User: What surface does this minibinder cover on its target, a bacterial Hpt domain-containing protein?

Target sequence: MPRVTIDPDLADLVPGYLGNRRADVDRIGAALAVSDFATVRRLGHSMKGTGGGYGFDEITRLGGGIEDAALVTDADTVRALNSELAHYLAVVEVDYGAASVFPDRPS

Starting binder: MRSRRELRRIARSYLSDEFAEEFFELIERLSPPIIDAIARLLYRNGGFLDEETILDFVDDAQNQ

Advisor: It covers a mostly helical face. Target L10, L13 and Y54 offer nonpolar surface, G49 and G53 leave backbone accessible, and polar residues include D9, N20, R21, H45 and S46. The binder meets them mainly with helices 3 and 4. All structures and binding effects described here, however plausible, are computed rather than measured.

User: What happens with I34V/D60N/Q64K in the binder?

Advisor: Predicted binding is reduced, so the starting design stays. Originally, binder I34 rests on target L13, Q64 grazes target G16, and D60 meets target Y17 and N20 while forming a salt bridge with R21. The mutant cannot be placed reliably. Removing the charge that pairs with R21 may hurt, but no replacement is isolated.

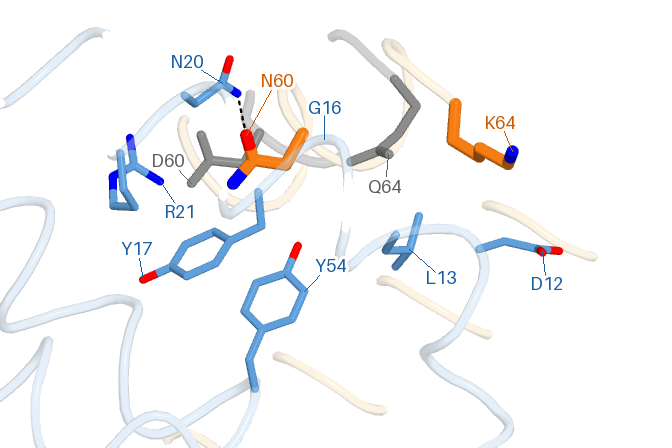
D60N/Q64K near target G16, Y17, N20 and R21, with old side chains gray, new ones orange and target residues blue. These views use one predicted model apiece and draw its polar contacts as dashes; the description keeps to bonds found in a majority of the models.

User: And E52Q?

Advisor: Predicted binding is essentially unchanged, and the replacement is dropped. Binder E52 in helix 4 only brushes target R42 and H45, and glutamine finds no lasting partner, so there seems little to lose here.

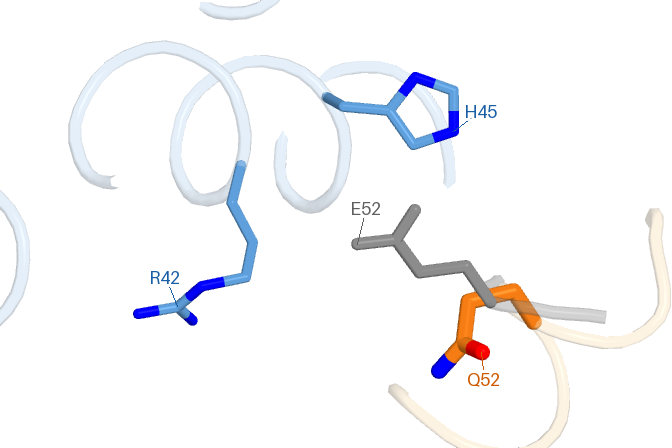
E52Q beside target R42 and H45.

User: How about R40Q/F48L, in helix 3?

Advisor: It scores about level with the start and is not kept. Binder R40 lies against target D9 and forms a salt bridge with it, whereas glutamine hydrogen-bonds to target D7, which may compensate. Neither side chain at binder position 48 engages the target consistently.

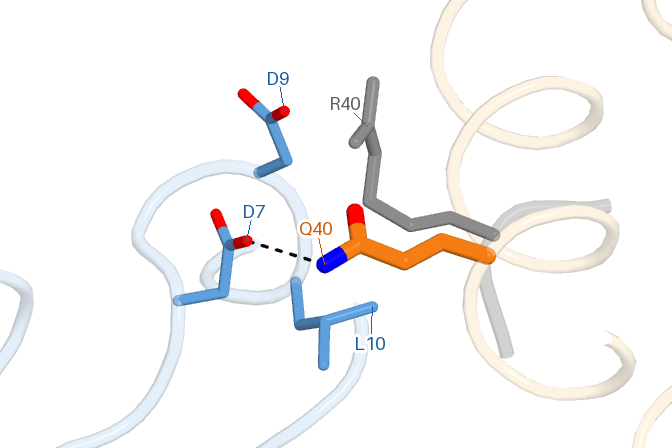
R40Q with target D7, D9 and L10.

User: What does D50Q do?

Advisor: The calculation has no real preference, so D50 stays. Aspartate and glutamine in this binder loop both hydrogen-bond to target H45, suggesting that the contact needs no negative charge.

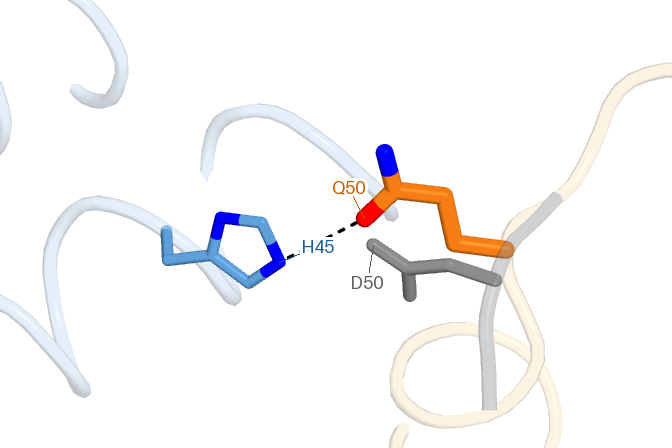
D50Q next to target H45.

User: And N45I?

Advisor: This mutant scores much like the start and is set aside. Binder N45 in helix 3 hydrogen-bonds to the backbone of target G49 and G53. Isoleucine's side chain cannot, but it sits against G53, perhaps trading polar contact for comparable packing.

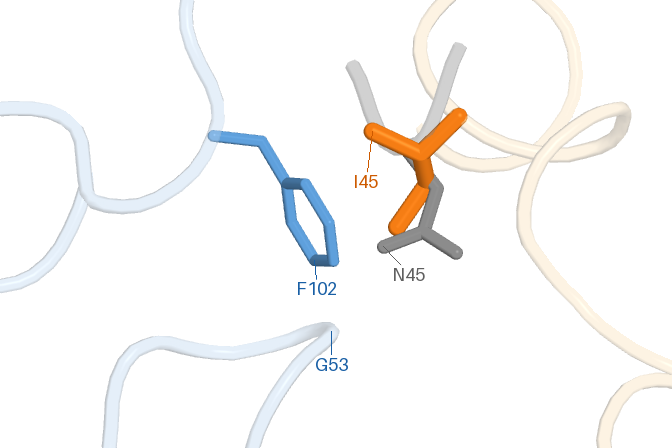
N45I near target G53 and F102, with the old binder laid onto the new pose.

User: What about L41A/Q64R?

Advisor: Predicted binding holds about steady, and neither replacement is kept. Binder L41 in helix 3 nestles against target L10, G53 and Y54, while alanine hardly reaches G53. The terminal arginine skims target G16 and N20. The binder shifts, losing its R40 salt bridge to target D9 and its R44 contacts with target G53. The contacts do not explain why this is tolerated.

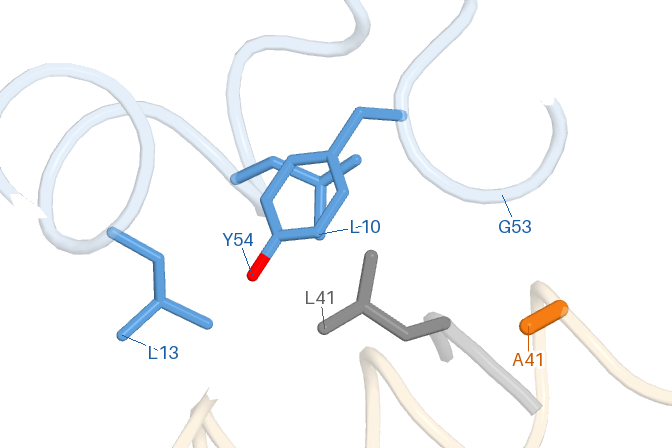
L41A with target L10, L13, G53 and Y54.

User: How does L26A/R40K fare?

Advisor: It is favored by the calculation and becomes the best design so far. Where arginine engages target D9, lysine forms salt bridges with D7 and D9 and lies along those residues and L10. Its slender, flexible chain may fit this acidic patch better. Binder position 26 in helix 2 has no regular target partner, but a contribution from L26A cannot be excluded.

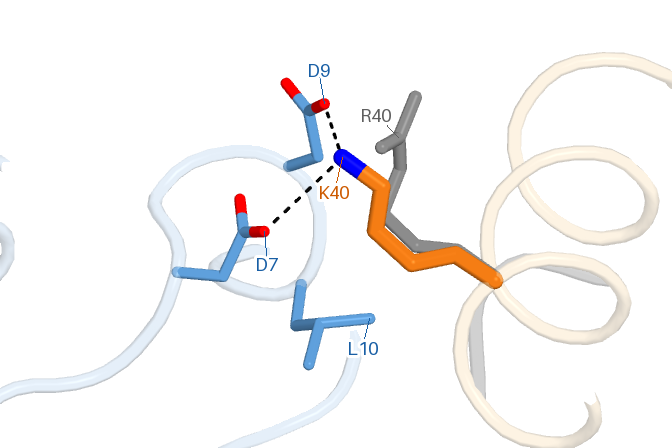
R40K beside target D7, D9 and L10.

User: What if M1S is added to that?

Advisor: Predicted binding is improved, and the replacement carries forward. Neither methionine nor serine at the binder's N terminus holds on to the target. A salt bridge appears between binder E52 and target R42, but its connection to M1S is unclear.

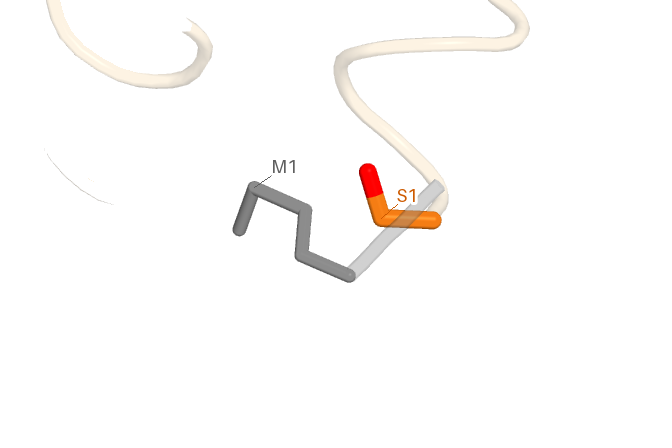
M1S, with no target residue close enough to draw.

User: And N63G?

Advisor: It roughly ties with the best design so far, so N63 remains. This asparagine at the end of binder helix 4 only grazes target N20, and glycine gives up that apparently marginal contact.

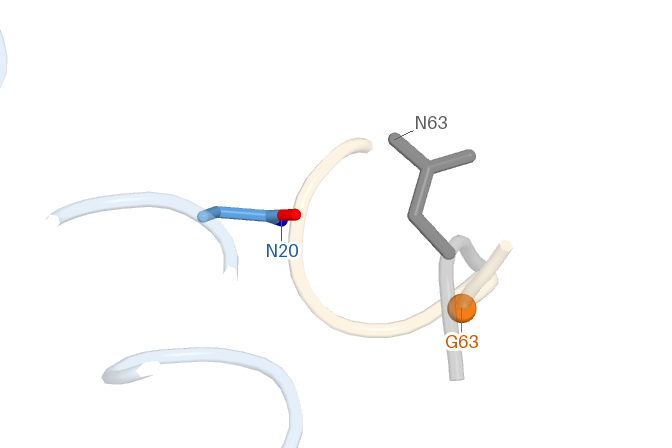
N63G near target N20.

User: What comes of K40Y/N45L?

Advisor: The pair is disfavored by the calculation and discarded. Tyrosine still lies against target D7, D9 and L10, but offers a hydrogen bond to D7 in place of lysine's salt bridges. Leucine touches target G53 without asparagine's bonds to the backbone, and binder L41 loses contact with target G53 and Y54. Any of these losses could contribute.

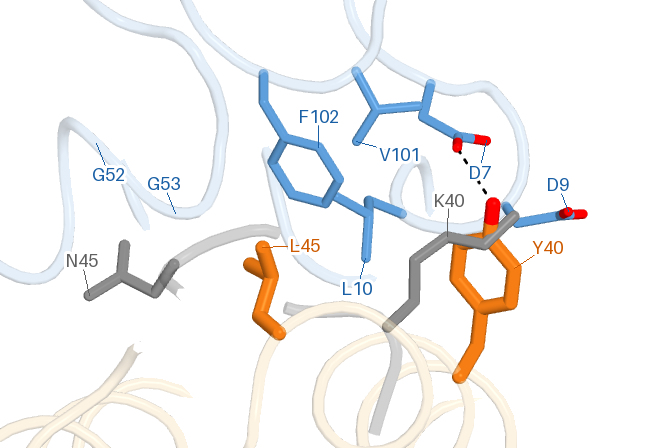
K40Y/N45L with target D7, D9, L10 and G53.

User: And R5S/K40R?

Advisor: It scores below the best design so far, which stands. Arginine keeps the salt bridges to target D7 and D9 but lacks lysine's close packing against D7. Binder position 5 in helix 1 has no persistent target contact either way. Shape may therefore matter beyond charge at position 40, although R5S could share the blame.

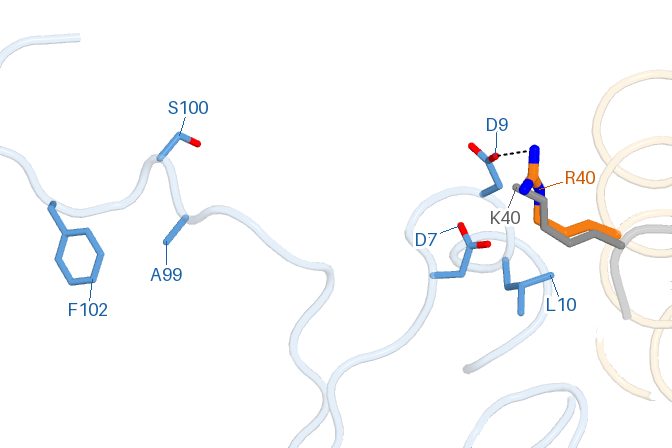
K40R near target D7, D9 and L10.

User: What does I34K/I38L/F57Y give?

Advisor: The calculation favors it, and all three replacements carry forward. In binder helix 4, tyrosine preserves phenylalanine's packing against target T50 and Y54 and adds hydrogen bonds to the backbone of T50 and G53. A hydroxyl plausibly suits that accessible backbone. In helix 3, K34 still rests on target L13, presumably through its hydrocarbon stem, and L38 now just reaches L13. Binder Q64 also gains a hydrogen bond to the L13 backbone. The credit cannot be divided among the replacements.

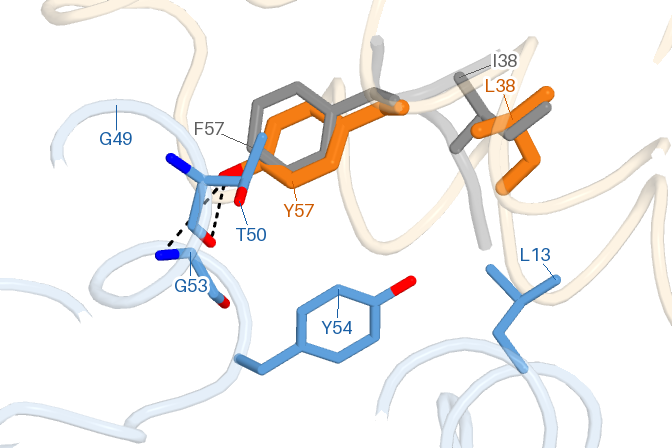
I38L/F57Y with target L13, T50, G53 and Y54.

User: How about P33R/T53H?

Advisor: Predicted binding is reduced, so both are dropped. Arginine in binder helix 3 keeps proline's contact with target D12 and adds a salt bridge, while histidine in helix 4 meets target G49 more fully than threonine. Those gains do not explain the outcome. Binder Q64 loses its hold on target L13 and G16, and proline may also help shape helix 3.

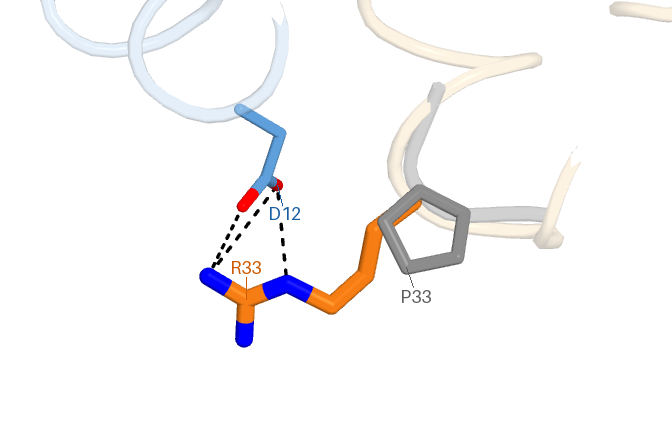
P33R beside target D12.

User: And Y57N/Q64W?

Advisor: This mutant scores far below the best design so far and is rejected. Asparagine still touches target T50 but loses tyrosine's packing against Y54 and its bonds to the target backbone. Tryptophan leans on target L13 and hydrogen-bonds to Y54, replacing glutamine's bond to the L13 backbone and contact with G16. Losing the ring at binder position 57 is a plausible cause, though the bulky tryptophan may also interfere.

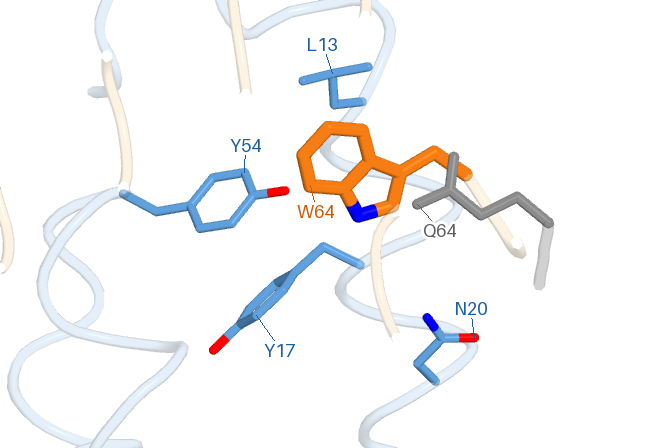
Q64W near target L13, Y17, N20 and Y54, with the old binder laid onto the new pose.

User: What about K40M/Y57H?

Advisor: Predicted binding is about unchanged, so binder K40 and Y57 stay. Methionine keeps lysine's packing against target D9 and L10 without the salt bridges. Histidine retains contact with target T50, but not with Y54, and loses the backbone hydrogen bonds. This suggests that those polar bonds are dispensable when a slim chain and a ring remain.

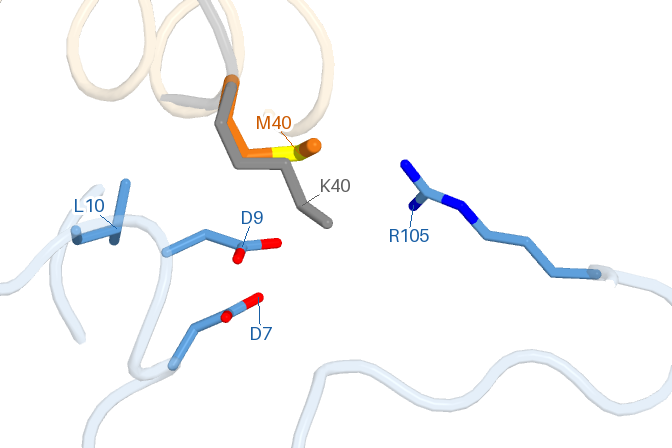
K40M with target D7, D9, L10 and R105.

User: And D59V/Q62A?

Advisor: It scores above the best design so far and is kept. Neither helix 4 position has a stable target contact before or after. Elsewhere, binder R44 gains salt bridges to target D7 and D9, and binder K34 reaches target D12, while K40 loses contact with target L10. An indirect effect through the binder's helix or its reduced negative charge is possible, but the cause is uncertain.

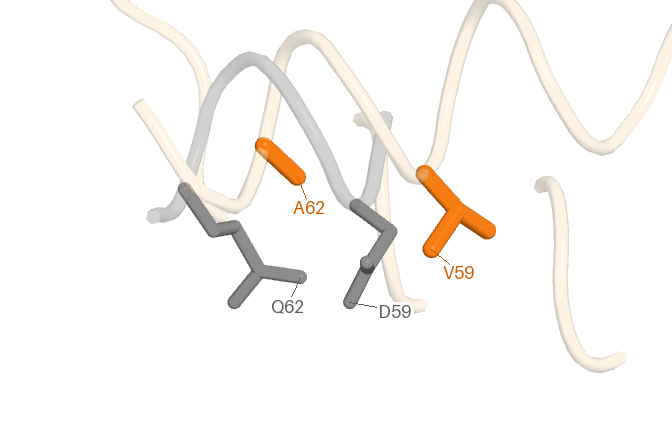
D59V/Q62A, with no target residue near enough to draw.

User: Which design is best overall?

Advisor: That last mutant, which carries M1S/L26A/I34K/I38L/R40K/F57Y/D59V/Q62A. It scores far above the start, and its interface is predicted with confidence.

Final binder: SRSRRELRRIARSYLSDEFAEEFFEAIERLSPPKIDALAKLLYRNGGFLDEETILDYVVDAANQ

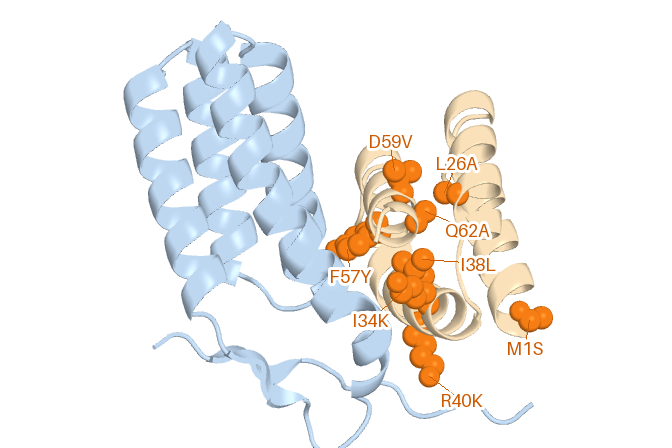
The whole final complex, with the target pale blue, the binder pale orange and side chains that differ from the start as orange spheres.

User: So what does this target want from a binder?

Advisor: The predictions favor a helix 3 that lays hydrocarbon over target L10, L13 and Y54, here through binder K34, A37, L38 and L41, although a mutant with alanine at 41 is tolerated. Beside target D7 and D9, they favor a slender chain at binder position 40, with lysine in the best design and methionine apparently acceptable. Binder R44 supplies further positive charge there.

On helix 4, they favor a ring at binder position 57 against target T50, with tyrosine also reaching Y54 and the nearby backbone. The best design retains acidic D60 opposite target N20 and R21, D56 bonded to target S46, and Q64 bonded to the target L13 backbone. Binder positions 45, 50, 52 and 63 each tolerate a replacement, and positions outside the interface can improve predicted binding.

The combination most strongly disfavored is a small polar residue at 57 with tryptophan at 64. The predictions also argue against mutants that neutralize D60, put tyrosine or arginine in place of K40, or enlarge positions 33 and 53 together, though each of these warnings rests on combined replacements.